The target is a bacterial toxin of the BrnT family. Its site is a patch of strands, with loops on one side and a helical stretch on the other, and the binder is an antibody Fv. All structures and outcomes here came from computation, and none was measured by experiment.

Target sequence: MHYIHTIDGVKPTFDPKKNAINLRRHKVSLTEGDGVLNDPLALTIEDDTAEGEQRFISIGMNSFGRLMVVVYTHRGENLRFISVRHAEPKERRAYEKGI

Starting Fv: VH: QVQLQESGPGLVKPSETLSLTCTVSGGRLLGSNLEVGWIRQPPGKGLEWIGSISYSGSTYYNPSLKSRVTISVDTSKNQFSLKMNSMTAADTAVYYCARQYPLWNLLYWLLNDNENNYWGQGTLVTVSS VL: QSALTQPPSVSGAPGQRVAISCTGSSANIGSFNYVHWYQQLPRTAPKLLIYGDDNRASGVPDRFSGSQSGTSASLVITGLQPEDEADYFCQSADRSIKIDVFGTGTKVTVL

Predicted starting complex, target first:
């Protein structure tokens, strides 16, 4: 059994400054995180060490079938992506094995 | 910064029940697939897992202790506890509380750049008449 | 299996290599359950050293490494330092019945 992990009418947003940093650092746009939270096999953890605004980390397949790691927060009813990157080889192997 | 602290009696009489509490500060007791649990170490000996409670509320116990152990959570106080019945001298040990991701799912451990494996300082419990 | 088997002690001179074995069974390490390693300095709580067989925890020097094969795991310390003198414990699980198990512990002595 798999679940759709989306909230109807909610779409991710991003800070343009953070998108520019993400493009330089990870060579992907924050928009590449789209679809990750809809992956029925996605795994999400809460970042306990984040001071202030609560942050989440998810790993899952994006809309193009690429395995991504996203860091995000909730802004009202919307999600705001903070960081998006490709999964590392160890993370990919664990994702493929570890459900 | 997350910290765990054990509290409870340091001396228990044989056949009585041990009751320990672990207080979590600087973070959440349970969340994001974390588990909390208890481990003990008799003086000069190795570590023995007692049991854990998952973020979903499921409890798991060491089969050798299961008949006399109960682990529970009080989210309103950000605490979890251990009760162990029918204490004997063999139960004398340092008791640790801990919070960590499930041991069998590496992906949780890899995703978090920060360490989410926390242990209390331990509390010595002596079982003596 | 109530405990993973470790040698009671190993020793080495500063700069040397020591290896600590952790032997389990088909129910735990042999069923693809990860091995974690802890360092315990005298009178302190255990501290995570290696997780998921071969991943160093934050702040752990490169001289510590872990590996797993079959029903066993190994922790290797190269370039042994005096501060490495401690007890070392492995930990694994039987995922099918959701129980954790620790190793019997190994005292490392730096000569």
């Amino acid at each position: 059994m798999h679940y759709i992990h989306t909230i109807d009418g909610v779409k991710p947003t991003f800070d343009p400054k953070k998108n520019a940093i993400n493009l330089r650092r990870h060579k992907v746009s924050l928009t590449e995180g789209d679809g990750v939270l809809n992956d029925p096999l996605a795994l999400t953890i809460e970042d306990d060490t984040a001071e202030g605004e609560q942050r989440f980390i998810s790993i899952g397949m994006n809309s193009f079938g690429r395995l991504m790691v996203v860091v995000y927060t909730h802004r009202g009813e919307n999600l705001r992506f903070i960081s998006v990157r490709h999964a590392e080889p160890k993370e990919r192997r664990a994702y493929e094995k570890g459900i | 910064q997350v910290q765990l602290q054990e509290s409870g009696p340091g001396l228990v009489k044989p056949s009585e029940t041990l009751s320990l509490t672990c207080t979590v500060s600087g973070g959440r007791l349970l969340g994001s697939n974390l588990e909390v649990g208890w481990i003990r170490q008799p003086p000069g000996k190795g570590l023995e897992w007692i049991g854990s409670i998952s973020y979903s509320g499921s409890t798991y116990y060491n089969p050798s202790l299961k008949s006399r152990v109960t682990i529970s959570v009080d989210t309103s106080k950000n605490q979890f506890s251990l009760k162990m019945n029918s204490m004997t001298a063999a139960d004398t040990a340092v008791y640790y509380c801990a919070r960590q991701y499930p041991l069998w799912n590496l992906l949780y451990w890899l995703l978090n750049d920060n360490e989410n494996n926390y242990w209390g300082q331990g509390t010595l419990v002596t079982v003596s008449s | 299996q109530s405990a993973l088997t470790q040698p009671p002690s190993v020793s080495g001179a500063p700069g040397q290599r020591v290896a600590i074995s952790c032997t389990g069974s088909s129910a735990n390490i042999g069923s693809f359950n990860y091995v974690h390693w802890y360092q315990q300095l005298p009178r302190t709580a255990p501290k995570l050293l290696i997780y998921g067989d071969d991943n160093r925890a934050s702040g752990v020097p490169d001289r510590f490494s872990g590996s797993q094969s079959g029903t066993s795991a190994s922790l290797v310390i190269t370039g042994l330092q005096p501060e490495d003198e401690a007890d070392y414990f492995c930990q694994s699980a039987d995922r099918s019945i959701k129980i954790d198990v620790f190793g019997t512990g190994t005292k490392v002595t730096v000569l």

Numbering runs sequentially along each chain, not by an antibody scheme. The target's strands present hydrophobic L43, I45, I57, I59 and V69, bordered by acidic E46 and D47 and by loop residues D48 and T49. Its helical side carries K90, E91, A94 and K97. Each mutant was built on and compared with the reference, the best design up to that point. Binder residues are labelled heavy-chain or light-chain, and the partners they contact are target residues.

The first mutant combined heavy-chain R28N, N33T and L111Y. Heavy-chain R28 had formed a salt bridge with E46, N33 had hydrogen-bonded to the T44 backbone, and L111 had rested on I57, I59 and V69. With these changes, the Fv was predicted to bind less strongly. No reliable pose emerged, so the cost could not be traced to lost polar bonds or to a hydroxyl in the hydrophobic patch.

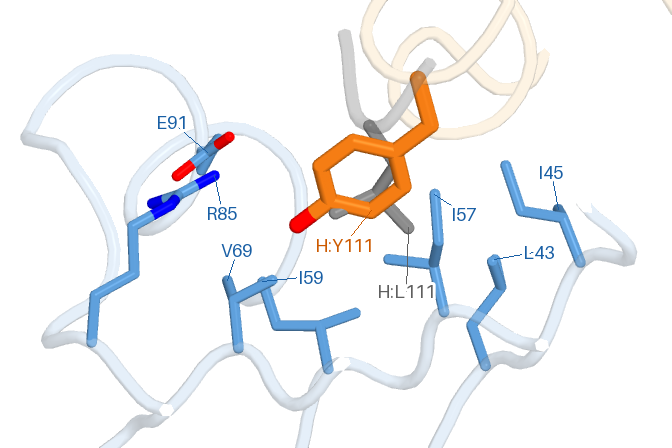
Heavy-chain L111Y, laid onto the earlier pose near I57, I59 and V69, with the old side chain gray, the new one orange and target residues blue. These views use one predicted model apiece and draw its polar contacts as dashes; the text counts only contacts that most of the models share.

Heavy-chain L111W and N112L came with light-chain F32R. The leucine had covered the hydrophobic patch, the asparagine had lain against I45, and the phenylalanine had no stable partner. The computed call was better, and this mutant became the reference. Heavy-chain W111 spread over I45, I57, S58, I59 and V69 and hydrogen-bonded to E91, while L112 met I45 and D47. Light-chain R32 reached K97 and the backbone of E96 and K97. The pose shifted, breaking the salt bridges from heavy-chain R28 to E46 and R99 to D48. Greater hydrophobic burial plausibly outweighed that loss, though no change was tested alone.

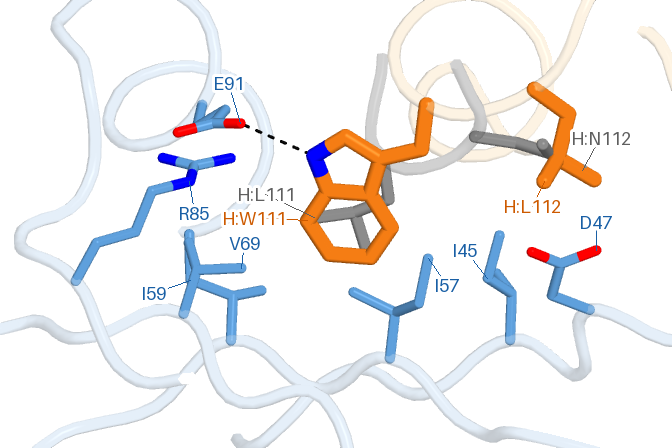
Heavy-chain L111W and N112L with I45, D47, I57, I59, V69 and E91.

Heavy-chain L107M and Y108F replaced a leucine touching L43 and A94 and a tyrosine touching I45. Grafting them onto the reference loosened its predicted grip. The methionine added I59 and the phenylalanine kept I45, so the contacts did not explain the decline.

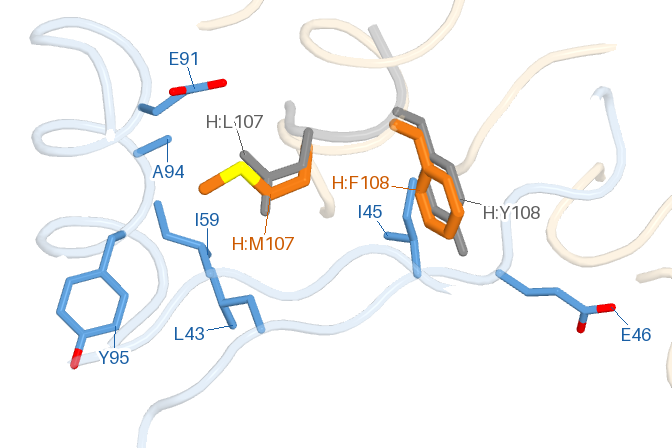
Heavy-chain L107M and Y108F with L43, I45, I59 and A94.

Heavy-chain L110Q was paired with light-chain N55W. The leucine had grazed K90 and E91, and the asparagine had hydrogen-bonded to K90. So changed, the Fv was expected to bind far less strongly. It could not be placed with confidence; a bulky indole may have been a poor substitute for the small polar partner of K90.

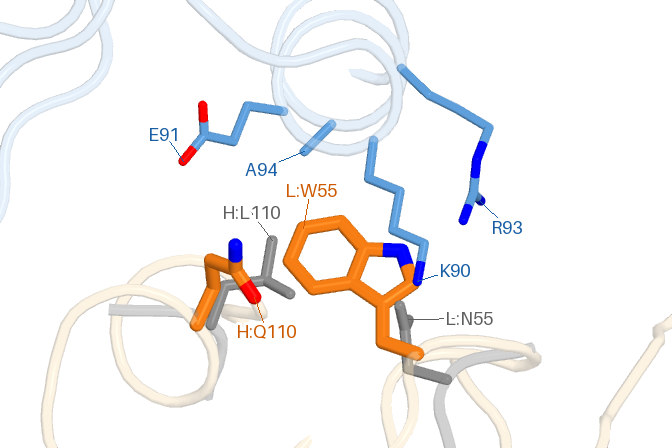
Light-chain N55W and heavy-chain L110Q with K90, E91, R93 and A94.

Next came heavy-chain N105F, Y108E and L110F. The asparagine had brushed I45 and I99, the tyrosine had leaned on I45, and the leucine had skimmed K90 and E91. The prediction was far worse, with no dependable pose. A carboxylate beside hydrophobic I45 and acidic E46 was one possible cause, and crowding by the new rings another.

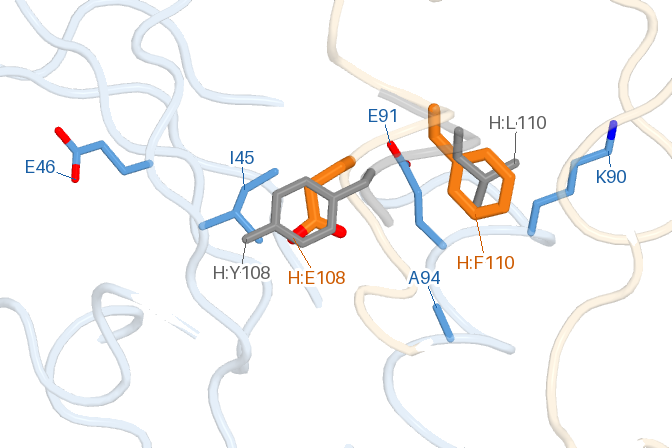
Heavy-chain Y108E and L110F with I45, E46, K90 and E91.

Heavy-chain L106Y and Y108A changed a leucine at the fringe of A94 and I99 and the tyrosine on I45. Adding them improved the modelled grip, and they were carried forward. The new tyrosine settled against A94, the alanine only grazed I45, and heavy-chain S32 gained contact with E46. A ring was evidently dispensable at heavy-chain 108, and removing it may have let the loop sit more comfortably.

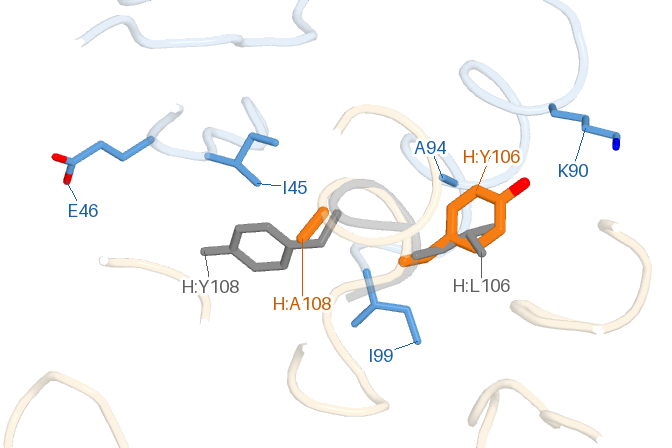
Heavy-chain L106Y and Y108A with I45, E46, K90 and A94.

Heavy-chain N33S and D113H were combined with light-chain K98H. Only the asparagine had a steady contact, a hydrogen bond to the E46 backbone. This Fv was predicted to bind more strongly and became the reference. The serine gave up that bond and neither histidine held the target, but heavy-chain Y106 gained K90, L107 gained E91 and L112 gained I57. The benefit seemed indirect, perhaps through better seating of CDR-H3.

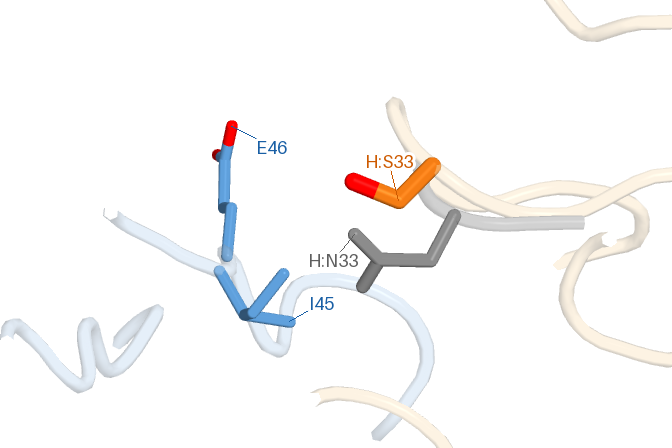
Heavy-chain N33S beside I45 and E46.

Heavy-chain S33H and light-chain N55Y replaced the serine just reaching E46 and the asparagine bonded to K90. The computed call was worse. The histidine restored the E46 backbone bond, and the tyrosine lay along K90 and R93, hydrogen-bonding to R93. However, the bond to K90 disappeared and heavy-chain L112 left I57, losses that may have outweighed the gains at the rim.

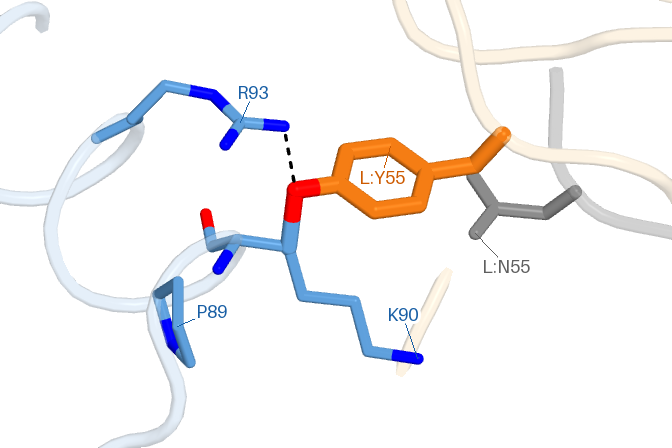
Light-chain N55Y with P89, K90 and R93.

Heavy-chain R99Q and N116P altered an arginine by then without a stable partner and an asparagine at the edge of D47 and T49. Grafting them on greatly loosened the predicted grip. Neither new residue engaged the target, while heavy-chain Y106 lost K90, and L107 and L110 lost E91. The changes may have disturbed the base that supports CDR-H3.

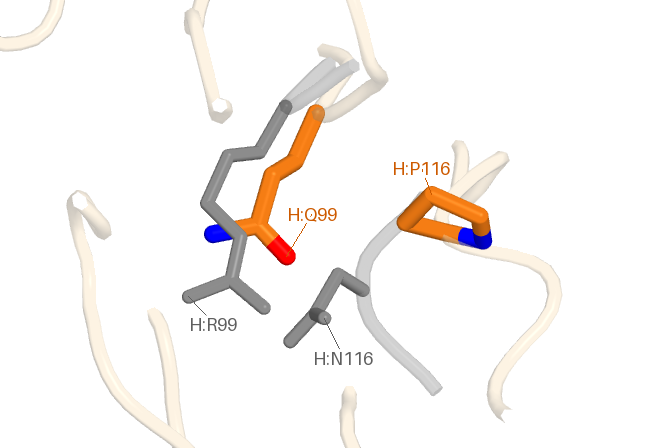
Heavy-chain N116P and R99Q, with the old binder laid onto the new pose and no target residue close enough to draw.

Heavy-chain N116P was then paired with W111L. The asparagine had brushed D47 and T49, and the tryptophan had covered the hydrophobic patch and bonded to E91. The Fv was expected to bind far less strongly. The proline made no steady contact; the leucine still touched I45, I57, V69 and E91 but lost I59 and the hydrogen bond. Leucine is smaller and lacks the indole NH, which probably contributed.

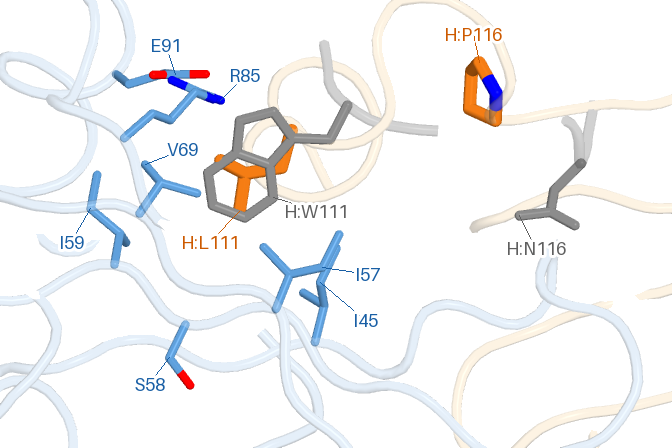
Heavy-chain W111L and N116P, with I45, I57, I59, V69 and E91.

Heavy-chain Y101D and A108V came with light-chain N55S. The tyrosine had skimmed I45 and E46, the alanine now rested on I45, and the asparagine had bonded to K90. The prediction was far worse. Valine kept I45 and serine kept the K90 bond, but the aspartate found no partner, and heavy-chain Y106, L107 and L112 each lost contact area. An acid near E46 or a branched side chain on I45 may have unseated the loop.

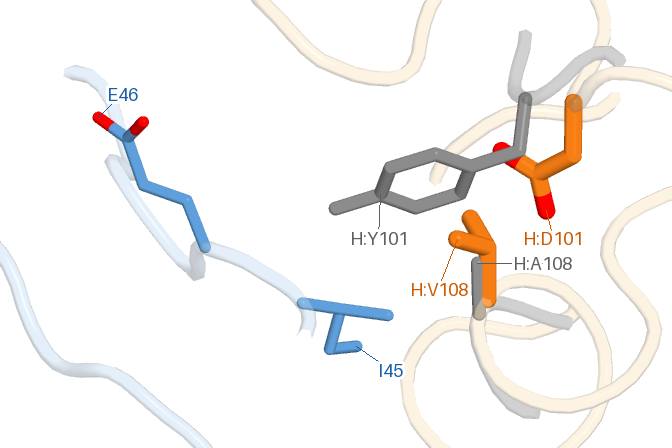
Heavy-chain A108V and Y101D with I45 and E46.

Heavy-chain G27Y, R28Y and N116H replaced a glycine with no steady partner, an arginine now salt-bridged to D48, and the asparagine near D47 and T49. Together they weakened the modelled grip. The tyrosines only brushed T49 and D48, and the histidine made no lasting contact. Losing the charge pair on this acidic edge was a likely factor.

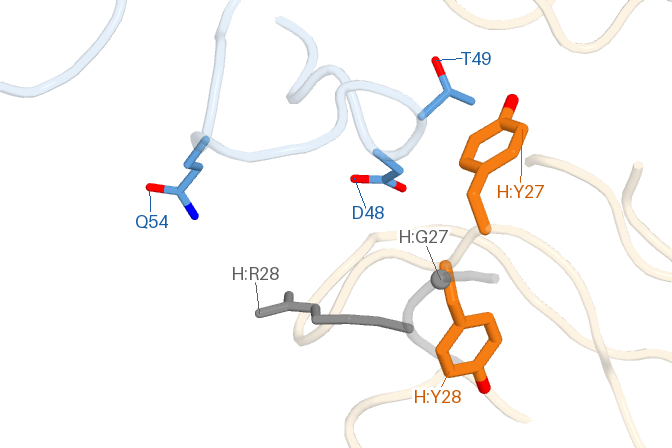
Heavy-chain R28Y and G27Y with D48, T49 and Q54.

Heavy-chain N105L and light-chain R32D changed an asparagine grazing I45 and an arginine lying against K97. This Fv was predicted to bind far less strongly. The leucine met I45 and the aspartate formed a salt bridge with R93, but the pose shifted and heavy-chain W111 lost I45 and I57. The new charge pair may have come at the expense of the hydrophobic core.

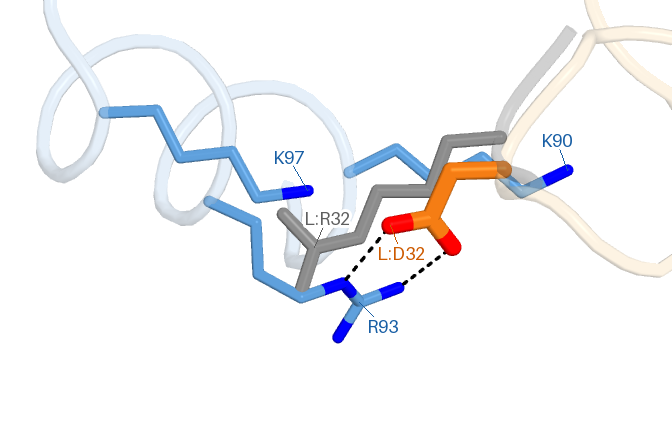
Light-chain R32D with K90, R93 and K97, the old binder laid onto the new pose.

Heavy-chain Y106R and A108V were combined with light-chain H98K. The tyrosine had rested on K90 and A94, the alanine on I45, and the histidine on nothing consistently. The computed call was far worse. Valine kept I45 and lysine found no partner, while arginine left both helix contacts and merely grazed K97. A positive charge probably suited this lysine-flanked surface poorly.

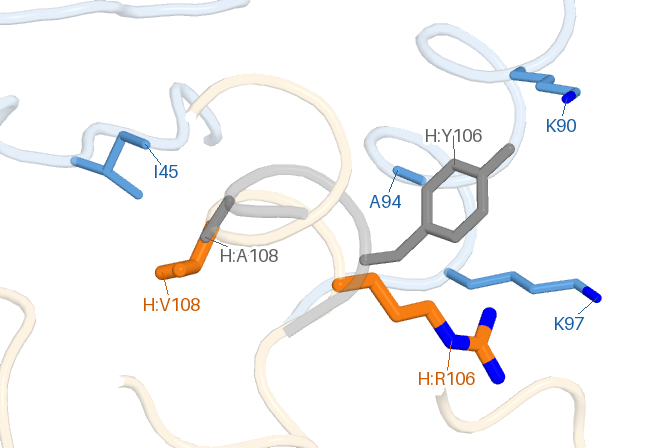
Heavy-chain Y106R and A108V with I45, K90, A94 and K97.

Heavy-chain G31E and N116Y replaced a glycine just reaching D48 and the asparagine beside D47 and T49. Grafting them on greatly loosened the predicted grip. No trustworthy pose resulted, although repulsion between the glutamate and the acidic edge was a plausible cause.

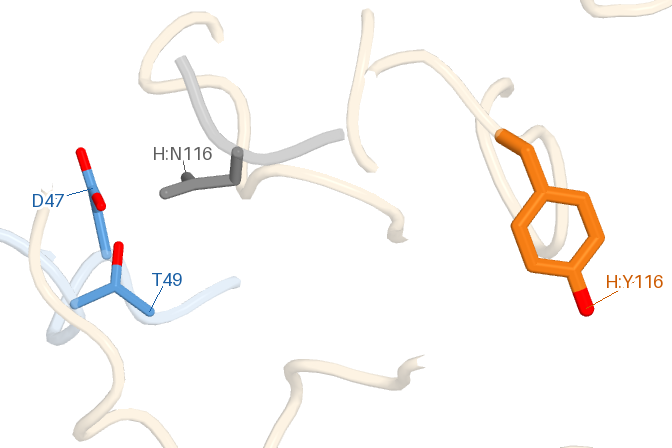
Heavy-chain N116Y near D47 and T49, laid onto the earlier pose.

Heavy-chain Y106L and W111L restored the starting leucines in place of the rings on K90 and A94 and on the hydrophobic patch. The Fv was expected to bind far less strongly. Heavy-chain L106 kept only A94, and L111 again lost I59 and the E91 hydrogen bond. Neighbouring leucines picked up I59 and K90, but apparently could not stand in for the aromatic rings.

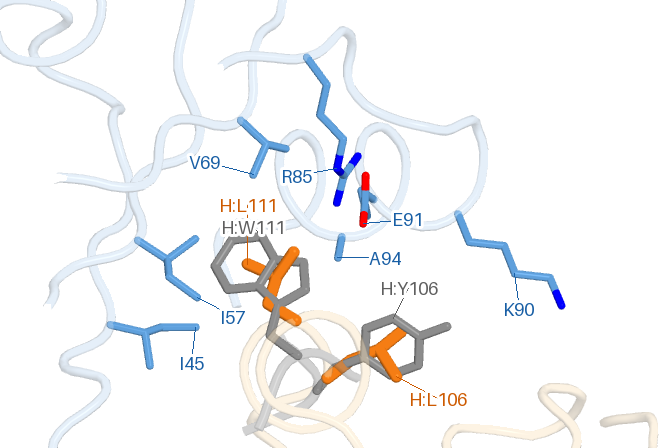
Heavy-chain W111L and Y106L with I45, I57, V69, K90, E91 and A94.

Heavy-chain N105D and H113Y came with light-chain R32D. The asparagine had brushed I45, the histidine had no steady partner, and the arginine had touched K97. The prediction was far worse. Heavy-chain D105 met M1 and Y113 stayed unengaged. Light-chain D32 again paired with R93 in a shifted pose, and light-chain D54 and N55 lost their bonds to K90, though D53 gained one. The repeated shift suggested that this charge reversal pulled the Fv out of register.

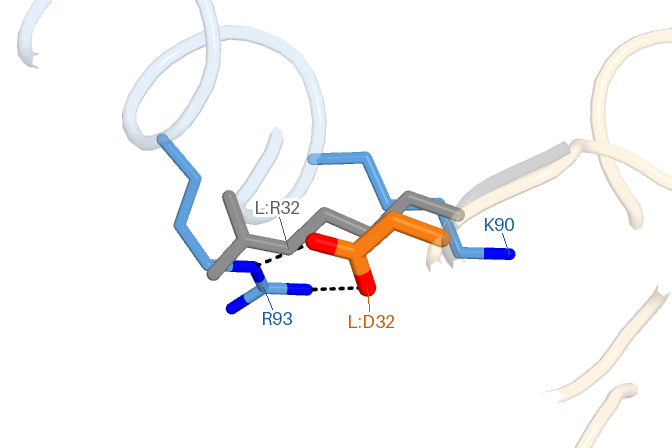
Light-chain R32D with K90 and R93, the old binder laid onto the new pose.

Heavy-chain L30I and N116P were combined with light-chain N55S. The leucine had no stable partner, the heavy-chain asparagine had grazed D47 and T49, and the light-chain one had bonded to K90. These changes loosened the modelled grip. Serine kept its bond, while isoleucine and proline made no steady contact. Light-chain D53 and D54 gained salt bridges with K97 and R93, but heavy-chain L112 lost I57, perhaps because proline distorted the loop.

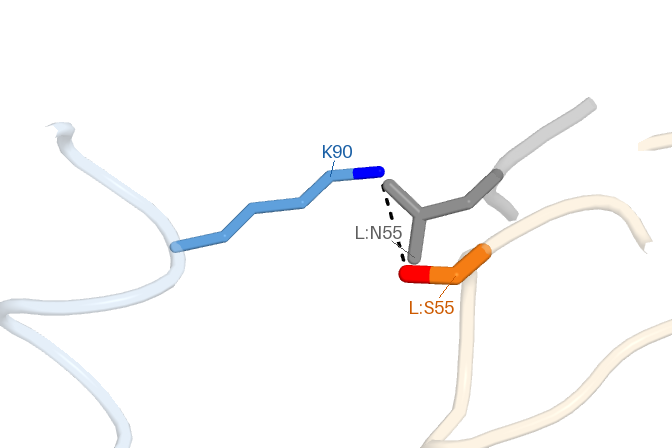
Light-chain N55S beside K90.

The best design overall carried heavy-chain N33S, L106Y, Y108A, L111W, N112L and D113H with light-chain F32R and K98H. It was predicted to bind far better than the start, with a confidently modelled interface.

Final Fv: VH: QVQLQESGPGLVKPSETLSLTCTVSGGRLLGSSLEVGWIRQPPGKGLEWIGSISYSGSTYYNPSLKSRVTISVDTSKNQFSLKMNSMTAADTAVYYCARQYPLWNYLAWLWLHNENNYWGQGTLVTVSS VL: QSALTQPPSVSGAPGQRVAISCTGSSANIGSRNYVHWYQQLPRTAPKLLIYGDDNRASGVPDRFSGSQSGTSASLVITGLQPEDEADYFCQSADRSIHIDVFGTGTKVTVL

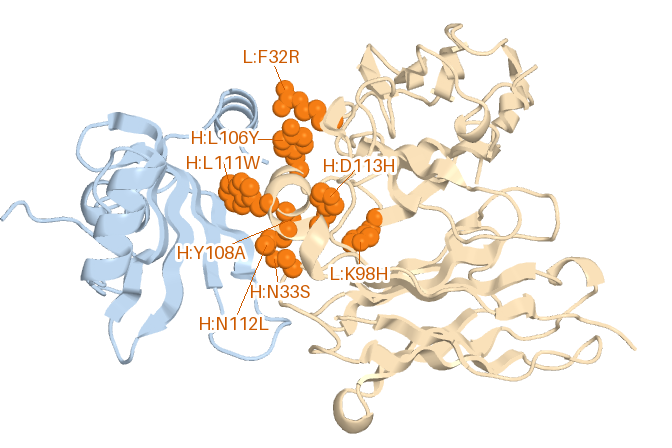
The final complex, with the target pale blue, the binder pale orange and side chains that differ from the start as orange spheres.

The predictions favored a hydrophobic CDR-H3 covering the target's strands. At its centre was tryptophan at heavy-chain 111, spanning I45, I57, I59 and V69 and hydrogen-bonding to E91. Around it, they favored leucines at heavy-chain 107, 110 and 112, a small alanine at 108 against I45, and tyrosine at 106 against K90 and A94. At the rim, they favored heavy-chain R28 and S32 facing the acidic edge, light-chain D54 and N55 holding K90, and light-chain R32 alongside K97.

Most changes were tested in groups, so individual blame remained uncertain. The predictions nonetheless disfavored mutants with leucine at heavy-chain 111, valine at 108, arginine at 106 or proline at 116, and those with aspartate at light-chain 32 or a bulky ring at light-chain 55. They also disfavored added acids near E46, D47 and D48, and new rim contacts that came at the cost of the hydrophobic core.